Target, the disulfide bond formation protein DsbA from Vibrio: MAFRVDIVSDVVCPWCVIGYLRLERVIDRLSLKEPVEIHWHPFELNPTMPQQGMDLYQHTFEKYAATSDASERARSSMATLGKELNFFFNFSTSMKIYNTRKAHQLLMWSAQFGLQYSLKMALFRAYFTQSTDVSSIENLREIARTVGLNPEVATQVMQDETWENAVAVTEQQWVEAGINAVPAFIFNQKQVLIGAQTESTLTDVISTINM

Starting design, a 94-residue minibinder: SLEQIIREIWNPEETTDEEAAKLVREWLKRAGVTNEKHIQFTIAKFLERMRLQEEIKRLQEKLKKASGEEKEEYKDKIDDLQAQLILLLEQYGL

The site has two sides. Binder helices 2 and 3 and their connecting loop meet the target's Q191–I194 strand and nearby residues from Q197 to V205. Binder helix 4 lies against target W15 and the K63–M78 region, while the binder's tail reaches target V182. All structures and binding verdicts here come from computation, not from experiment. The baseline is the best design so far, initially the starting one.

What does G to H at position 32, in the loop after binder helix 2, do?

Prediction: The substitution is tolerated, with the rank about level. The glycine only grazes target K190, Q191 and V192, and the histidine only grazes A177 and V192. The added ring finds no firm partner, and the baseline stays.

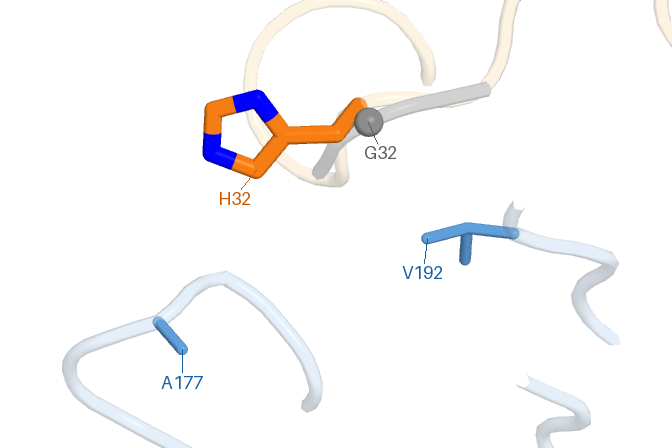
G to H at binder position 32 with target A177 and V192, showing the old side chain in gray, the new in orange and target residues in blue. In every panel, a dashed line is a polar contact in that particular model; a bond that most other predictions lack is treated as absent in the text.

How does D to N at position 76, in binder helix 4, compare?

Prediction: The mutant ranks about the same and is not kept. A hydrogen bond replaces the salt bridge to target R73, and the backbone bond to that arginine survives. A neutral polar group seems to serve as well as a charge.

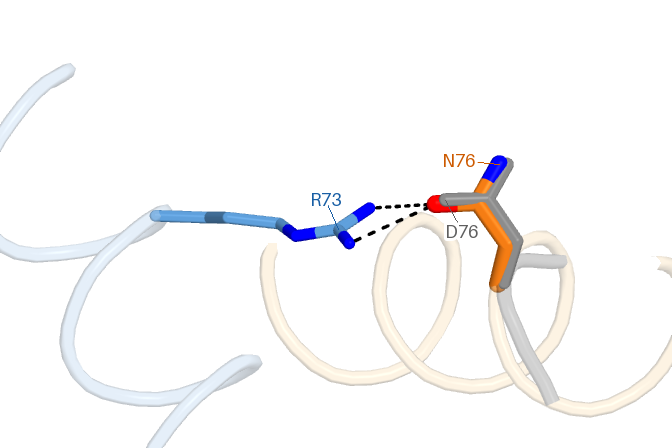
D to N at binder position 76, with target R73.

What follows from Q to F at position 91, at the end of binder helix 4?

Prediction: The modelled interaction is essentially unchanged, so glutamine stays. It packs against target W15 and A196 and hydrogen-bonds to the A196 backbone. Phenylalanine gives up that bond but touches both residues and G195, plausibly an even trade.

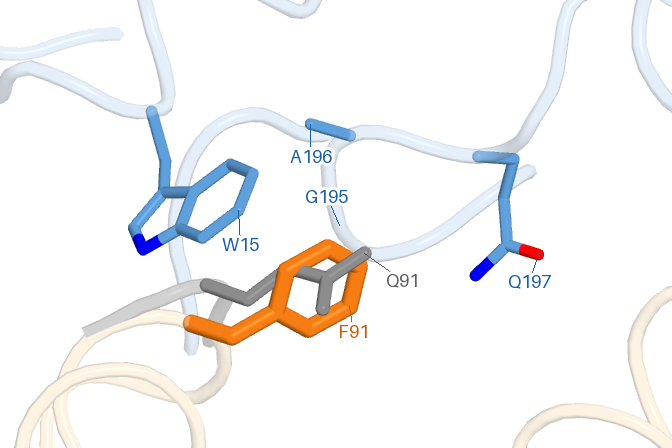
Q to F at binder position 91, with target W15, G195, A196 and Q197.

What happens with V to I at position 33, D to E at position 80 and E to M at position 90 together?

Prediction: The mutant ranks far worse and is dropped. In the baseline, binder V33 sits on target V192, binder D80 skims target R73, and binder E90 lies against target Y64 while pairing with R75. The mutant cannot be placed reliably on the target, so its contacts are unknown and no single substitution can be blamed.

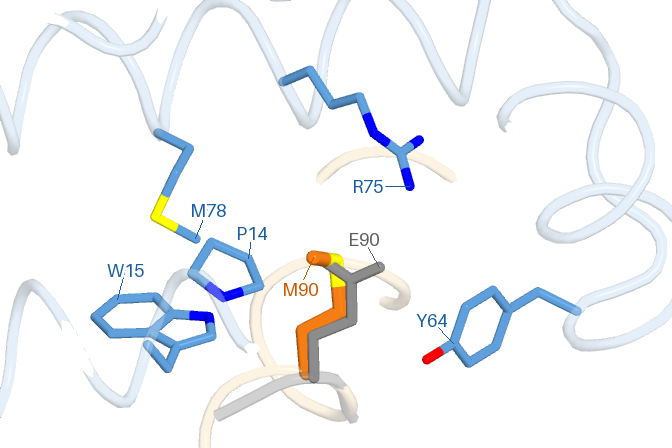
E to M at binder position 90, with target P14, W15, Y64, R75 and M78.

What is the effect of D to V at position 79, in binder helix 4?

Prediction: The rank hardly moves, and the baseline stands. Aspartate hydrogen-bonds to target T67 and touches A70, but lies near the like charge of D69. Valine rests against target D69, A70 and R73. Relief from repulsion may offset the lost bond.

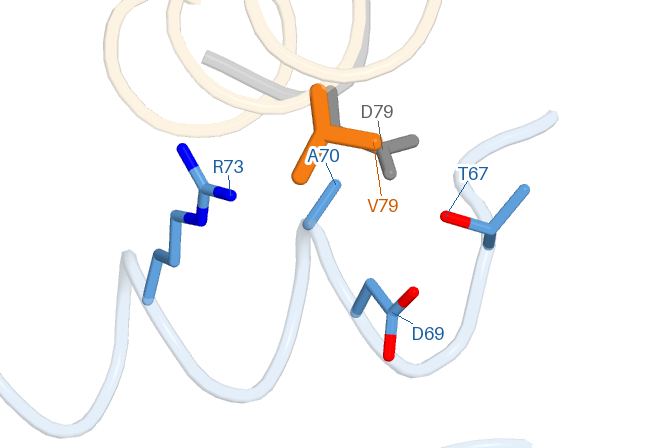
D to V at binder position 79, with target T67, D69, A70 and R73.

How does Y to F at position 92, in the binder's tail, fare?

Prediction: It is tolerated but not adopted. Both rings lie against target I194 and G195, and the phenylalanine's backbone also bonds to target V182. In this baseline, the hydroxyl appears dispensable.

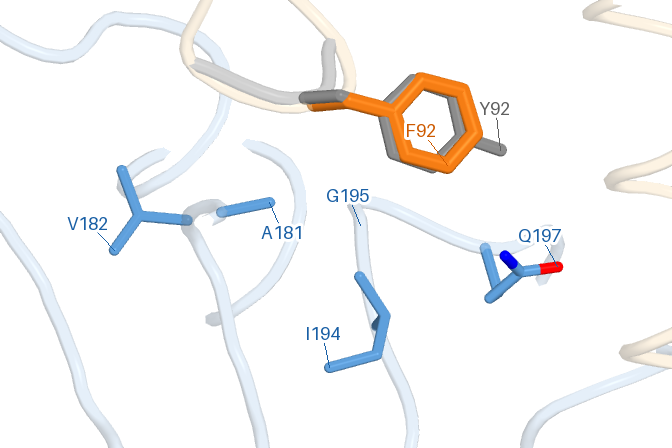
Y to F at binder position 92, with target A181, V182, I194, G195 and Q197.

What about A to N at position 31, at the end of binder helix 2?

Prediction: This mutant ranks level with the baseline, which is retained. Either side chain touches target G178. The neighbouring binder G32 gains a backbone bond to target V192, while binder W27 loses its bond to the G178 backbone, so the shifts may cancel.

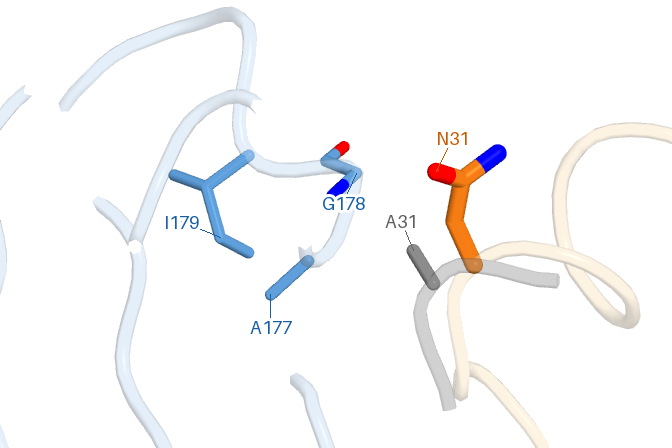
A to N at binder position 31, with target A177, G178 and I179.

What comes of combining W to F at position 27, Q to N at position 82 and E to Y at position 90?

Prediction: The modelled interaction gets much weaker, and all three are discarded. Binder F27 loses tryptophan's packing on target I194 and its bond to the G178 backbone. The shorter binder N82 no longer reaches target A65 or A66. Binder Y90 lies against target W15 and Y64 but has no charge to pair with R75. The losses span both sides of the site and cannot be ranked individually.

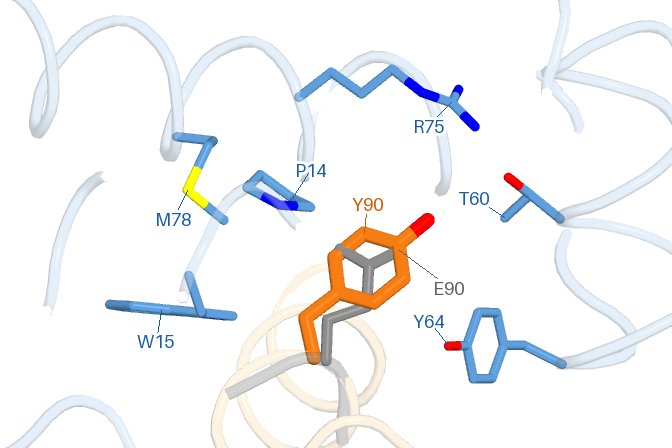
E to Y at binder position 90, with target P14, W15, Y64, T60, R75 and M78.

Where does F to E at position 41, in binder helix 3, leave the design?

Prediction: The mutant ranks better and becomes the baseline. Phenylalanine lies against target Q197 and T198, whereas glutamate hydrogen-bonds to target T201. Binder Y92 also gains a bond to Q197 as binder H38 loses one, and binder A31 shifts from target G178 to I194. This patch of amide and hydroxyl groups probably suits a hydrogen-bonding side chain better than a ring.

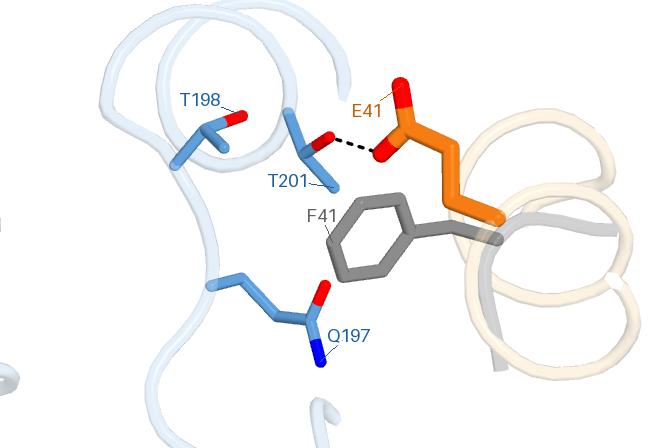
F to E at binder position 41, with target Q197, T198 and T201.

What results from Q to E at position 4, T to S at position 34 and T to N at position 42?

Prediction: The mutant ranks worse, so the baseline holds. Binder position 4 has no lasting target contact either way, position 34 keeps its bond to target Q191, and position 42 remains at the fringe near target Q197. Those contacts explain little, although elsewhere binder Y92 loses its bond to Q197 and binder A31 leaves target I194.

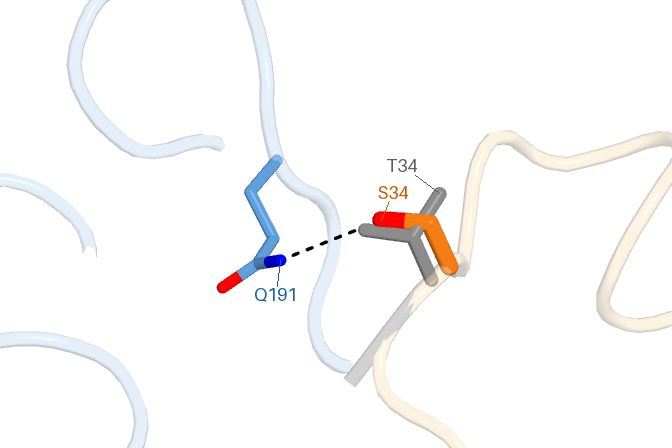
T to S at binder position 34, with target Q191.

How do E to K at position 41, A to Y at position 83 and E to K at position 90 perform together?

Prediction: The combination is very damaging and is set aside. Binder K41 still bonds to target T201. Binder Y83 keeps alanine's contacts with target R73 and A74, adding A70 and a bond to S77. Binder K90 touches target W15, Y64 and M78 but loses the R75 salt bridge. Putting positive charge near that arginine is a plausible cost, though it is not tested separately.

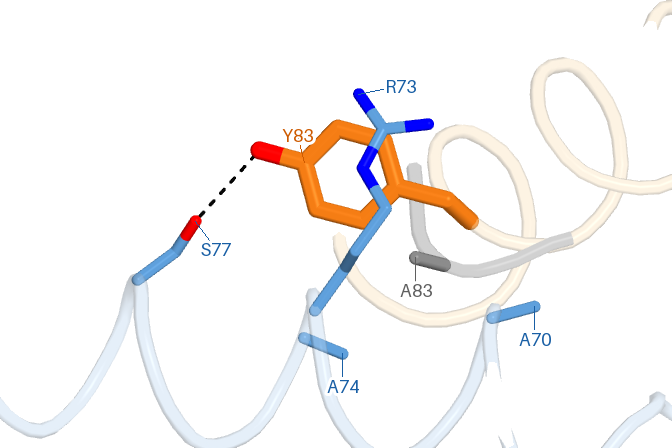
A to Y at binder position 83, with target A70, R73, A74 and S77.

What is the outcome of K to Q at position 37, D to E at position 76 and E to Q at position 90?

Prediction: The modelled interaction gets weaker, and none is carried forward. Binder Q37 trades lysine's bond to target S200 for one to T201 and still touches D204. Binder E76 keeps the salt bridge to target R73, while binder Q90 touches target W15 and loses the bridge to R75. The charges removed at 37 and 90 are the likelier causes.

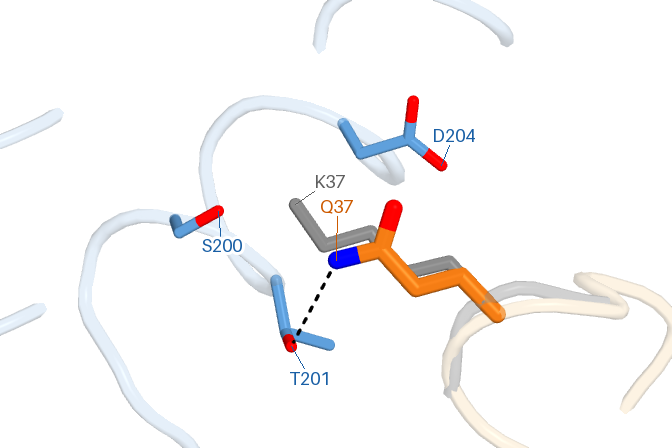
K to Q at binder position 37, with target S200, T201 and D204.

What does R to H at position 30, in binder helix 2, bring?

Prediction: The rank is much the same, and arginine remains. Both side chains merely brush target A177 and G178, so there seems to be little at stake here.

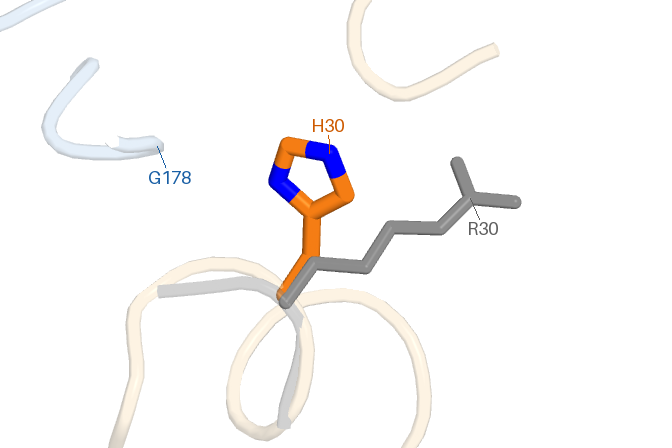
R to H at binder position 30, with target G178.

How does the design respond to V to L at position 33, in the loop after binder helix 2?

Prediction: It ranks far worse, and valine is retained. Leucine still touches target V192, but binder L28 and A31 both lose their packing on target I194. The larger side chain may push helix 2 off the strand. A tight fit here would also be consistent with the poor showing of the mutant containing isoleucine at 33.

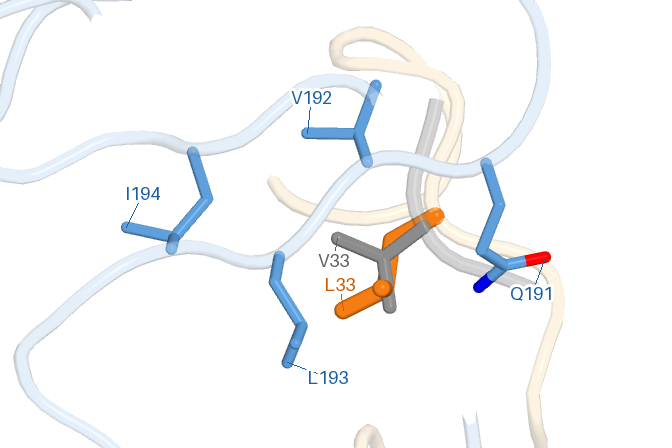
V to L at binder position 33, with target Q191, V192, L193 and I194.

What do D to E at position 76, D to E at position 79 and Q to N at position 82 do jointly?

Prediction: They are tolerated, leaving the baseline in place. Binder E76 preserves the salt bridge to target R73, and binder E79 still bonds to target T67 near the like charge of D69. Binder N82 loses target A65 and A66, while binder D80 gains a bridge to R73. This part of helix 4 looks adaptable, which suggests that E76 and N82 are not the main burdens in the earlier mutants containing them.

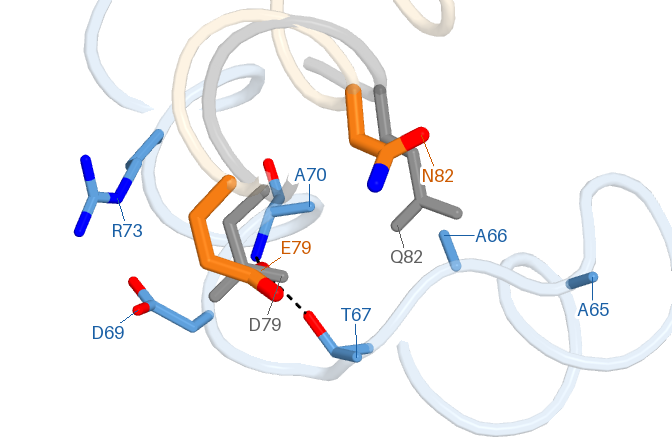
D to E at binder position 79 and Q to N at position 82, with target A65, A66, T67, D69, A70 and R73.

What does T to S at position 34 do on its own?

Prediction: The modelled interaction holds steady, and threonine stays. Either residue hydrogen-bonds to target Q191, so the methyl group seems unnecessary. The earlier decline with this substitution therefore points to position 4, position 42 or the combination.

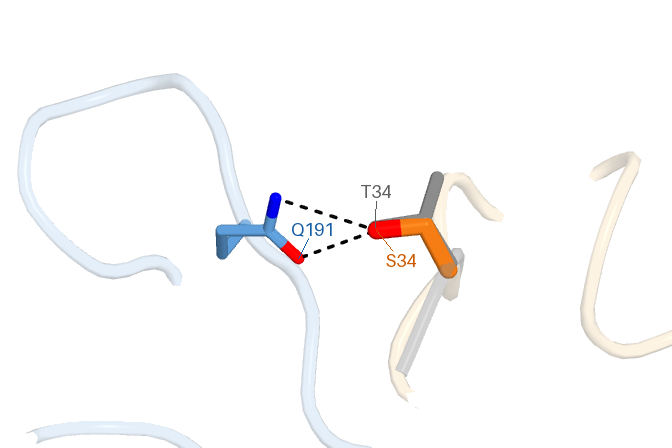
T to S alone at binder position 34, with target Q191.

What follows from K to P at position 37, I to P at position 86 and L to A at position 87?

Prediction: The mutant ranks far worse and is not kept. Binder P37 loses lysine's contacts with target S200, T201 and D204. Binder P86 touches target Y64 and A66 but leaves A74, and binder A87 loses leucine's packing on target W15, A74 and S77. Proline lacks the backbone NH that helices rely on, so distortion may compound the lost packing.

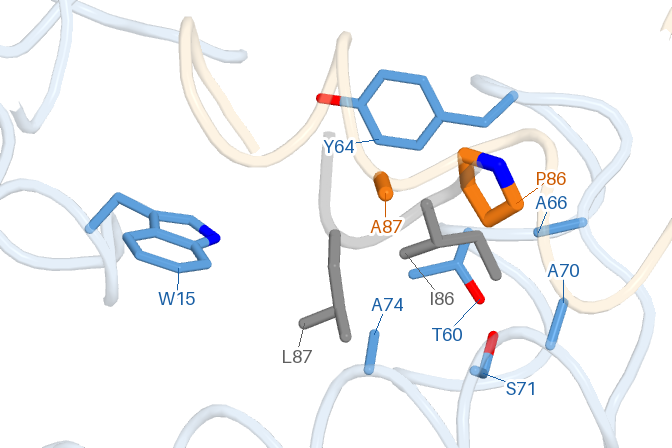
I to P at binder position 86 and L to A at position 87, with target W15, T60, Y64, A66, A70, S71 and A74.

How do E to R at position 8, H to S at position 38 and G to D at position 93 compare with the baseline?

Prediction: Together they are advantageous, and the mutant becomes the baseline. Binder position 8 has no lasting target contact before or after. Binder S38 gives up histidine's packing on target L193, I194, Q197 and T201 and its bond to the I194 backbone, but bonds to Q197. Nearby, binder E41 adds bonds to target T198. In the tail, binder D93 keeps glycine's backbone bond to target V182 and adds a salt bridge to K63, a hydrogen bond to Y64 and packing on L45. Either polar network could account for the gain, and no substitution is isolated.

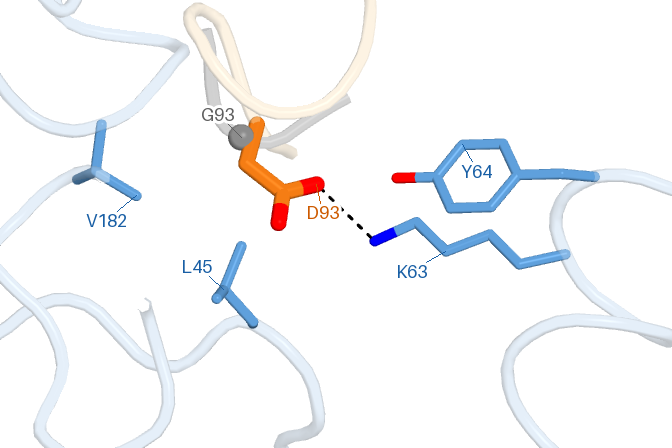
G to D at binder position 93, with target L45, K63, Y64 and V182.

The best design overall ranks better than the start and has a confidently predicted interface. It carries F to E at position 41, E to R at position 8, H to S at position 38 and G to D at position 93.

Final design: SLEQIIRRIWNPEETTDEEAAKLVREWLKRAGVTNEKSIQETIAKFLERMRLQEEIKRLQEKLKKASGEEKEEYKDKIDDLQAQLILLLEQYDL

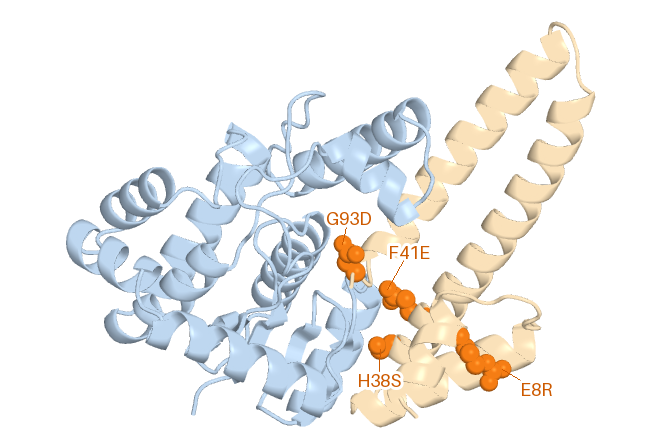
The whole final complex, with the target in pale blue, the binder in pale orange and side chains that differ from the start as orange spheres.

What does this target want from a binder? Along its V192–I194 strand, the predictions favor close hydrophobic packing from binder W27, L28, A31 and especially V33, where leucine is very damaging in the model. Beside target Q197–T201 they favor hydrogen-bonding side chains, with glutamate at binder 41 the only gain from a single substitution. Serine at 38 and an aspartate at 93 facing target K63 are favored as parts of a group.

They also favor keeping binder K37 near target S200 and D204, hydrophobic I86 and L87 against target Y64, A74 and W15, and an acid at 90 opposite target R75. Every mutant altering those positions ranks worse, though always with other substitutions present. Binder positions 30, 31, 32, 34, 76, 79, 82, 91 and 92 accept the alternatives tried in at least one mutant, without gain. The predictions argue against extra bulk at 33, losing the charge at 90, shrinking L87 and placing proline in the contacting helices.